Fifteen-residue groove, three-helix binder: notes on a minibinder against the acetyltransferase YhhY

Target, GNAT family acetyltransferase YhhY from Geomicrobium (possibly one domain of it): MAAILEHQSKAKNQKPILIQTATVEYAEQITDFLRGIFKEAPYLLTAEDEFTNSYTDQERFLDRLYNQKNALALVAIHNDRVIGFLDFHGGNNKRNQHDGTLGMSVHKDWRNQGVGDELLKMLKQWAAKHLTIEKISLEVFSRNIGAIHLYIKHGFNQEGRKVNAIKMPDGSYSDLIIMGYATVK
Starting binder, a minibinder of 63 residues: SGDQARINGLTRLYNAAYSDDEDAKRFARSILAQVEQMLADGSPIEDIYAFVDAGVRELKARQ

Predicted complex (target, then binder):
């Protein structure tokens, strides 16, 4: 099942947040949120001008994830506004359907305030009960200390490093750190 | 490289924070709490790295 029961929590700043399945009702907000993320975030692969999804494209994306048994999409909400987005894509083949790839973005003003912790907690709980998923995998920019810290805190381990995997706009290079978490049943 | 040493250092601190060595556990938890505060405050990455490095050196000295 590509859904969770909604979860009410509080950020470190004591502001309430709600974690929900990212259904198609959120498509426009998620599209606008991601446009803002790609404009300002220093540690994402997609450049602002490479994110070309229409609202309809985003609806189809969320619908695909909701209907894929080994996938999940989550939103974090404050005052009816999307402040975080998580997507998880399980493998499409018999030999890799147990492993899925995690992507996560948090609004600039909410970073390092516990939103990522709550999104990961809900993903881990869903994966723990899942009949097929046994592993959560990700890649993270080596300079993104906040994200790396968050994943280590949540029990992820480094599994590798892709040297010079990212060419930055200034011509310098960044590595990608490969990390994995084995589900606990 | 420098960032690999910090990844390894954070991993060591989290391992100690859940270990049976009560002195190392208490010390590692204090270091990690400050790292979380530095992240929340937007501290420069270099300051966070230096703090992690110092914490790892002291942890090793306690073990």
């Amino acid at each position: 099942m590509a859904a969770i029961l909604e979860h009410q929590s509080k950020a470190k700043n004591q502001k309430p947040i709600l974690i929900q399945t990212a259904t198609v009702e959120y498509a426009e907000q998620i599209t606008d949120f991601l446009r803002g993320i790609f404009k300002e975030a220093p540690y994402l692969l997609t450049a602002e001008d490479e994110f070309t999804n229409s609202y309809t494209d985003q609806e189809r994306f969320l619908d695909r994830l909701y209907n894929q048994k080994n996938a999940l999409a989550l939103v974090a909400i404050h005052n009816d506004r999307v402040i975080g987005f998580l997507d998880f894509h399980g493998g499409n083949n018999k030999r890799n359907q147990h492993d899925g790839t995690l992507g996560m973005s948090v609004h600039k003003d909410w970073r390092n305030q516990g939103v990522g912790d709550e999104l990961l907690k809900m993903l881990k709980q869903w994966a723990a009960k899942h009949l097929t998923i046994e592993k959560i995998s990700l890649e993270v920019f080596s300079r993104n200390i906040g994200a790396i810290h968050l994943y280590i805190k949540h029990g992820f381990n480094q599994e590798g490093r892709k040297v010079n995997a990212i060419k930055m706009p200034d011509g310098s290079y960044s590595d990608l750190i490969i990390m994995g978490y084995a589900t606990v049943k | 490289s420098g960032d690999q040493a910090r990844i390894n250092g954070l991993t060591r601190l989290y391992n100690a924070a859940y270990s049976d060595d009560e002195d190392a556990k208490r010390f590692a938890r204090s270091i990690l709490a400050q790292v979380e505060q530095m992240l929340a405050d937007g501290s420069p990455i270099e300051d966070i790295y230096a703090f992690v490095d110092a914490g790892v050196r002291e942890l090793k000295a306690r073990q």

GNAT enzymes transfer an acetyl group from acetyl-coenzyme A to their substrates. The site lay mostly along one target helix, with Ile145, Gly146, Ile148, His149, Ile152 and Lys153 facing the binder. Target strand residues Gln158, Arg161 and Ile177 lay beside it, and target loops supplied Lys12, Asn112, Ser142 and Arg143. It was a mixed surface, greasy along the helix and positively charged at several points around it.

The structures described here were modelled, and every verdict on binding came from a computed judgement of the modelled interface, not from a laboratory measurement.

In the starting model, helix 1 of the binder did much of the work. Its Asp3 and Gln4 made polar contacts with the target's Ser142, Gln158 and Arg161, its Ile7 and Leu10 covered target isoleucines, and its Tyr14 reached His149. Binder helix 2 placed Glu36 between the target's Lys12 and Lys153, with Leu39 against the target helix. Binder helix 3 rested Ile45 and Tyr49 on the target's Ile145.

The first step tested I45T/Y49F, two mutations on binder helix 3. The variant was thought to leave this binder about as able to bind the target, so the starting design remained the current lead. Ile45 and Tyr49 had both packed against the target's Ile145. Thr45 kept only faint contact there, while Phe49 held its packing without the tyrosine hydroxyl. Binder Ile48 also moved onto Ile145, which may have made up for the smaller, more polar threonine.

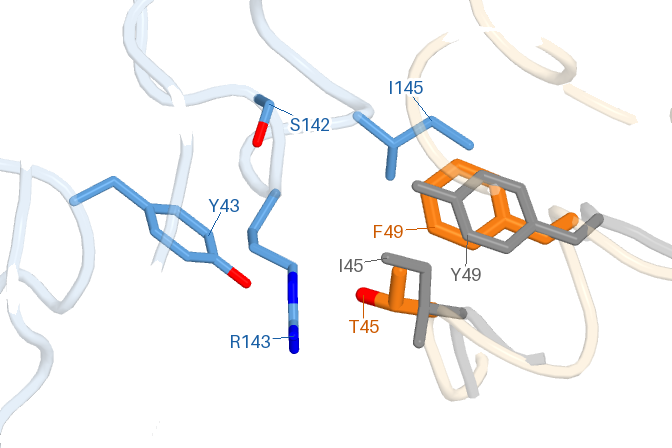
Close-up of I45T/Y49F, with the old side chains in gray, the new ones in orange and the target's Tyr43, Ser142, Arg143 and Ile145 in blue. These views use one predicted model apiece and draw its polar contacts as dashes; some don't hold up in repeat predictions, and the text doesn't count them.

The next step tested Y14D/A40V, on binder helices 1 and 2. The variant binds the target much worse, probably, and it was dropped. In the lead, Tyr14 hydrogen-bonded to the target's His149 and packed on His149, Ile152 and Lys153, while Ala40 only brushed Asn112 and Gln113. The model could not place the variant reliably, so its new contacts could not be read. Aspartate has no aromatic ring to cover that patch, a likely reason for the loss, although A40V was changed at the same time.

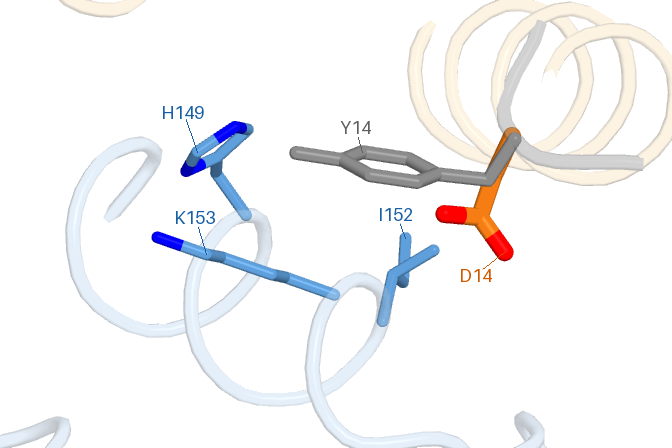
Close-up of Y14D, laid onto the earlier design's pose, with the target's His149, Ile152 and Lys153.

N15R/Y18R followed, both on binder helix 1. Against the current lead, it likely won on binding, and both mutations were carried forward. Neither original residue had a steady contact with the target. Arg15 still had none, but the Arg18 side chain hydrogen-bonded to the target backbone at Ile152 and Lys153. That new polar contact may account for the gain, though the two mutations were not separated. The binder's Asp3 lost its salt bridge with the target's Arg161 in the same model.

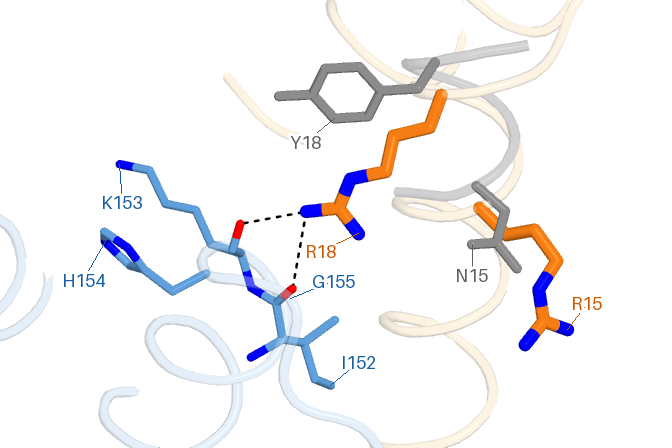
Close-up of N15R/Y18R, with the target's Ile152, Lys153, His154 and Gly155.

With the arginines in place, the next variant was I7M/R18Y, which put tyrosine back at position 18. In this binder, the pair was predicted to reduce binding sharply, and the lead stood. Tyr18 again had no steady contact, so the hydrogen bonds to the target's Ile152 and Lys153 backbone were gone. Met7 still packed on the target's Ile148 and Ile177 and added Gln158. The contacts therefore did not show a clear fault in methionine, and the size of the drop was not fully explained.

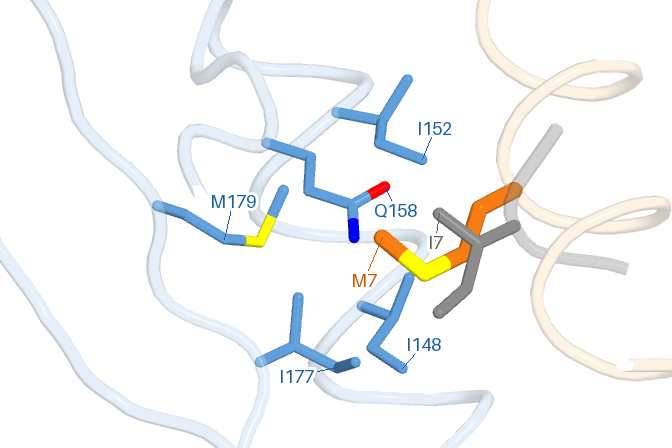
Close-up of I7M, with the target's Ile148, Ile152, Gln158, Ile177 and Met179.

N8D was tried alone, on binder helix 1. With this mutation, the binder was expected to bind the target about as strongly as before, and the lead was unchanged. Neither Asn8 nor Asp8 had a steady contact with the target. The new negative charge probably sat too far from the target to matter much.

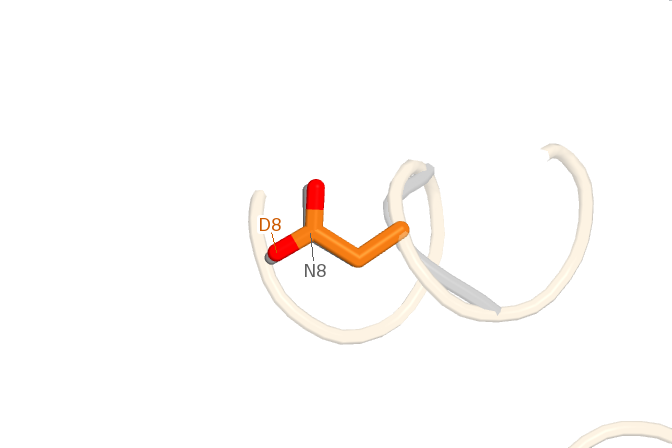
Close-up of N8D, with no target residue close enough to be drawn.

E36R then reversed the charge at a position on binder helix 2. The variant was thought to leave this binder less able to bind the target, and it was not kept. Glu36 had formed salt bridges with the target's Lys12 and Lys153 and packed on His149 and Lys153. Arg36 still packed on His149, but its positive charge now sat close to that of Lys153. Losing two attractions and gaining a repulsion is the likely reason for the decline.

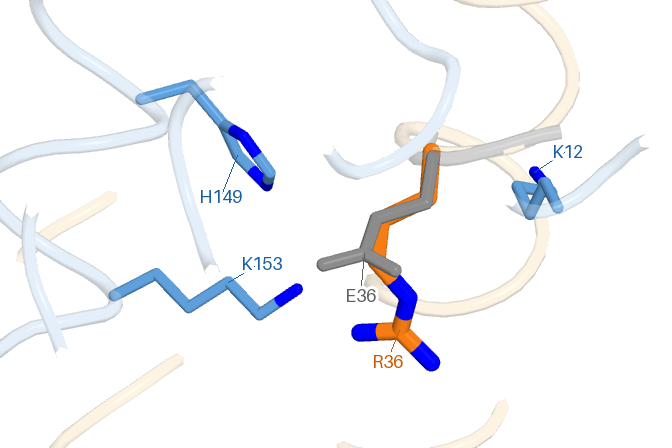
Close-up of E36R, with the target's Lys12, His149 and Lys153.

I7Y/L10G changed two greasy positions on binder helix 1. The variant binds the target much worse, probably, and the lead stayed. Ile7 had packed on the target's Ile148 and Ile177, and Leu10 on Ile145 and His149. No trustworthy placement came out of the model for the variant. Glycine has no side chain with which to replace leucine's packing, and that may have contributed, but the effect of the larger Tyr7 could not be told apart from it.

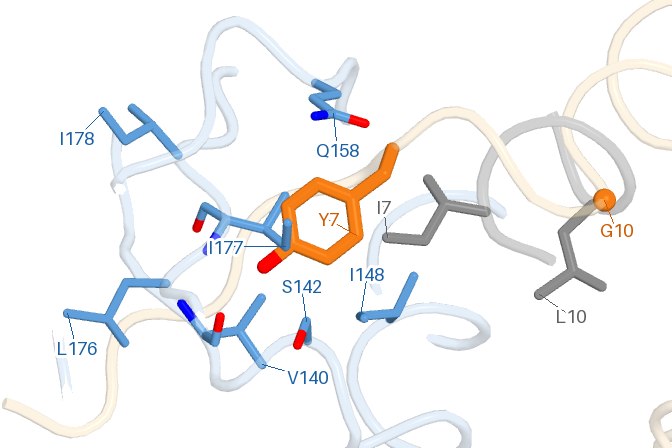
Close-up of I7Y/L10G, laid onto the earlier design's pose, with the target's Val140, Ser142, Ile148, Gln158, Leu176, Ile177 and Ile178.

R18E returned to position 18, this time alone. Against the current lead, it likely lost on binding, so Arg18 remained. The arginine side chain had hydrogen-bonded to the target backbone at Ile152 and Lys153, and Glu18 made no steady contact. Either the lost bonds or the switch from positive to negative charge could have been responsible, and the contacts did not settle which.

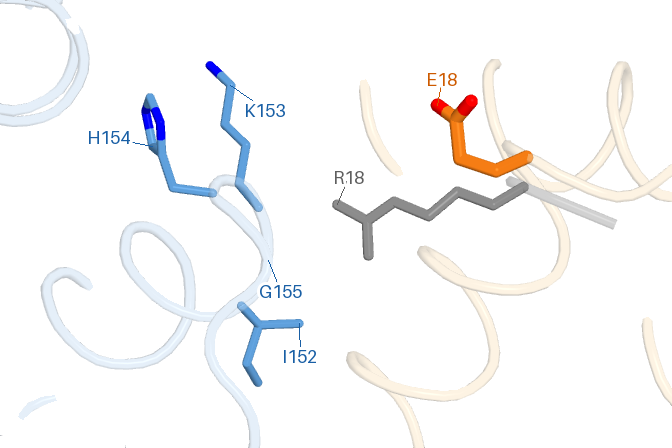
Close-up of R18E, with the target's Ile152, Lys153, His154 and Gly155.

D3N/A40L came next, on binder helices 1 and 2. In this binder, the pair was not predicted to alter binding noticeably, and neither mutation was adopted. Asp3 had hydrogen-bonded to the target's Ser142. Asn3 bonded to that residue's backbone instead and also to Arg161. Leu40 packed on the target's Asn112, but the binder's Leu39 lost its own packing there. Asparagine is polar and close in size to aspartate, which probably let it serve a similar role without the charge.

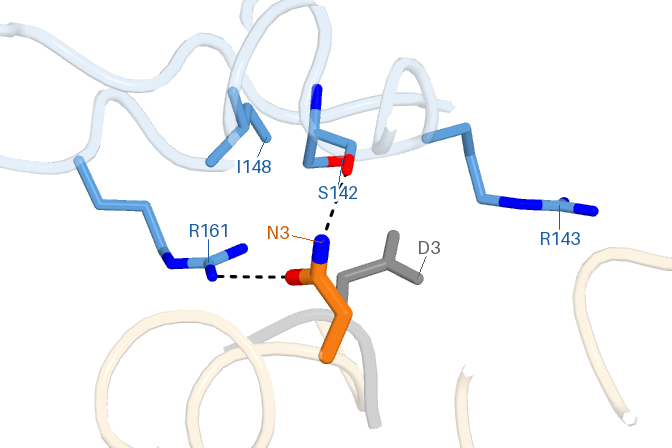
Close-up of D3N, with the target's Ser142, Arg143, Ile148 and Arg161.

G2T was a single mutation near the start of binder helix 1. With it, the binder was expected to bind the target more strongly, and Thr2 joined the current lead. Neither glycine nor threonine had a steady contact with the target, so the contacts do not explain the gain. Threonine is less flexible than glycine and might steady the start of the helix, but that is only an inference.

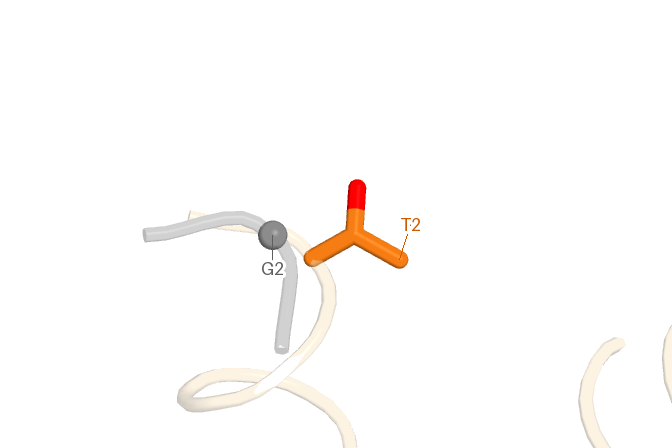
Close-up of G2T, with no target residue close enough to be drawn.

Y14V/E36Y altered two binder positions already tested in other forms. The variant was thought to leave this binder far less able to bind the target, and the lead held. Tyr14 had bonded to the target's His149 and packed on His149, Ile152 and Lys153, while Glu36 bridged Lys12 and Lys153. The variant could not be placed with confidence. Valine lacks tyrosine's ring and hydroxyl, and Tyr36 lacks glutamate's negative charge, so either change could plausibly have hurt.

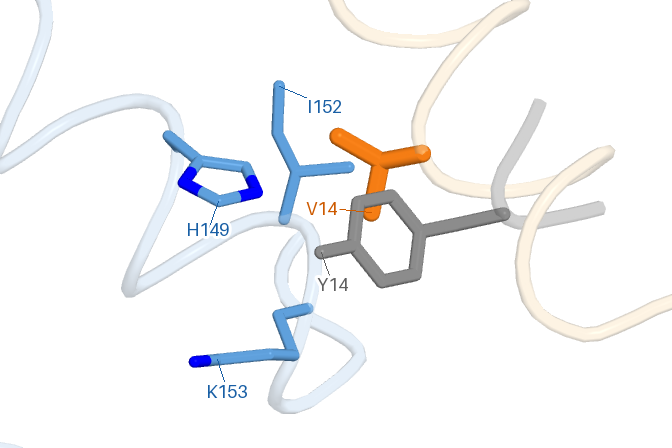
Close-up of Y14V, with the target's His149, Ile152 and Lys153.

N8Q/R12I was tested next, both on binder helix 1. The variant binds the target worse, probably, and was set aside. None of the old or new side chains had a steady contact with the target. Nearby, the binder's Gln4 gained packing on Arg161, while Leu10 lost its packing on Ile145. That lost greasy contact may have played a part, but the pair alone did not show which mutation caused it.

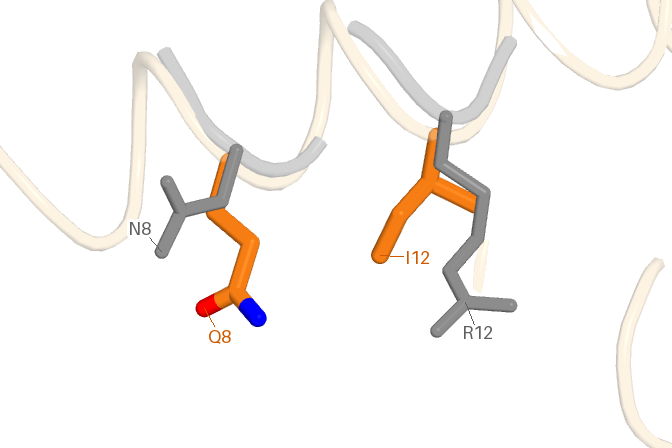
Close-up of N8Q/R12I, with no target residue close enough to be drawn.

R12I was then tried by itself on the same lead. Against that lead, it likely tied on binding, and Arg12 was retained. Ile12, like Arg12, had no steady contact with the target, although the binder's Val35 now packed on His149. Since R12I alone cost little, the previous decline more likely came from N8Q or from the two mutations together.

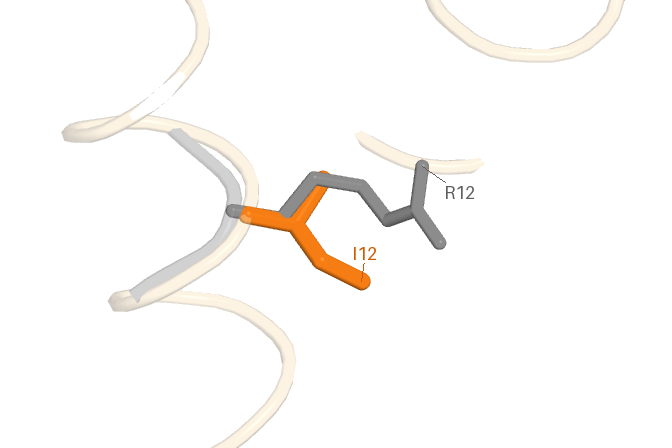
Close-up of R12I, with no target residue close enough to be drawn.

R6Y/N8D changed two more positions on binder helix 1. In this binder, the pair was predicted to boost binding, and both mutations entered the lead. Arg6 had packed on the target's Ile145. Tyr6 kept that packing, added Ile148, and its side chain hydrogen-bonded to the backbone of Ile145. Asp8 only grazed Gln158. Because N8D alone had roughly tied earlier, before G2T was present, R6Y is the likelier source of the gain, with its aromatic ring suited to the greasy helix.

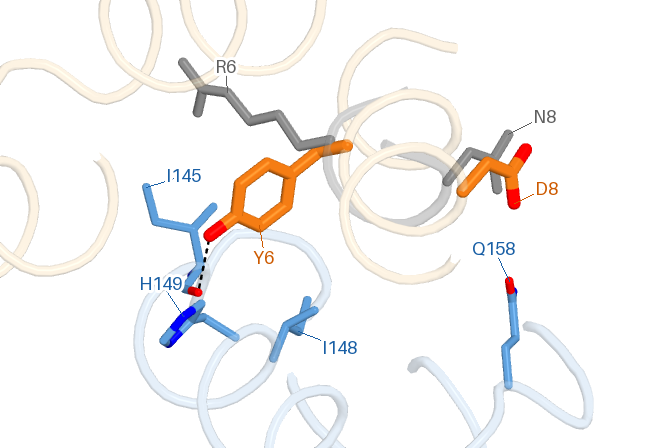
Close-up of R6Y/N8D, with the target's Ile145, Ile148, His149 and Gln158.

R18A/A40Y removed one long side chain from the binder and added another. With the pair, the binder was expected to bind the target about as strongly, and the lead was left as it stood. Ala18 lost the hydrogen bond to the target backbone at Lys153. Tyr40 packed on Gln113, where Ala40 had only skimmed Asn112. The new packing may have offset the lost bond, but the two effects were not separated.

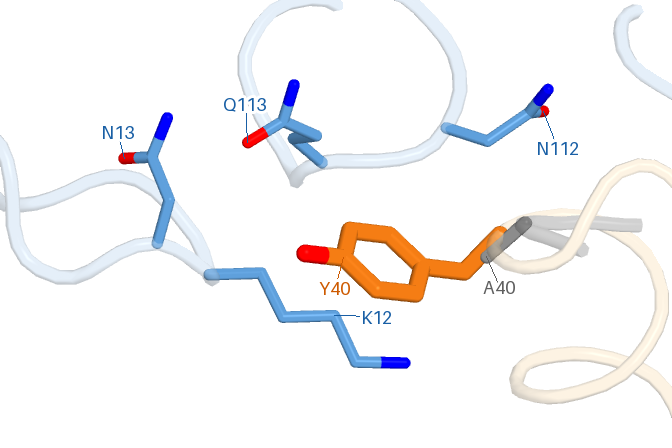
Close-up of A40Y, with the target's Lys12, Asn13, Asn112 and Gln113.

The overall best design was therefore the lead carrying G2T, R6Y, N8D, N15R and Y18R. It was predicted to bind far better than the starting binder, with a confidently modelled interface.

Final binder: STDQAYIDGLTRLYRAARSDDEDAKRFARSILAQVEQMLADGSPIEDIYAFVDAGVRELKARQ

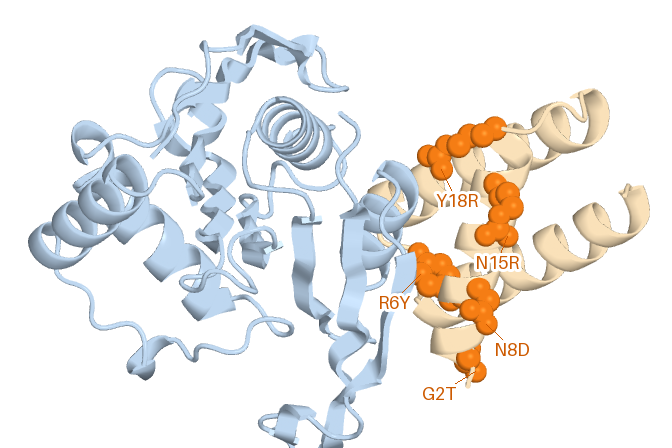
The whole final complex, with the target in pale blue, the binder in pale orange and the side chains that differ from the start shown as orange spheres.

Taken together, the predictions favor a binder whose first helix lays greasy and aromatic side chains along the target helix from Ile145 to Lys153. At position 6, tyrosine looks better than arginine, since it can pack on Ile145 and Ile148 and also hydrogen-bond. Isoleucine at 7 and leucine at 10 are the safer choices, though their replacements were only tested in pairs. Tyrosine at 14 appears important for covering His149 and Ile152; both variants that lost it fell sharply, each alongside another mutation.

Charge matters most clearly at position 36, where a negative side chain suits the target's Lys12 and Lys153 and a positive one is best avoided. Position 3 should stay polar to meet Ser142 and Arg161, with asparagine apparently tolerated. At position 18, arginine is favored over glutamate, but its hydrogen bond may not be essential, given the tie with alanine when Tyr40 was also present.

Other positions look more forgiving. Position 12 accepted isoleucine, position 8 accepted aspartate, and position 45 accepted threonine when paired with Phe49. Glutamine at 8 is doubtful. Threonine at 2 is favored over glycine even without touching the target, a reminder that contacts alone do not account for every predicted gain.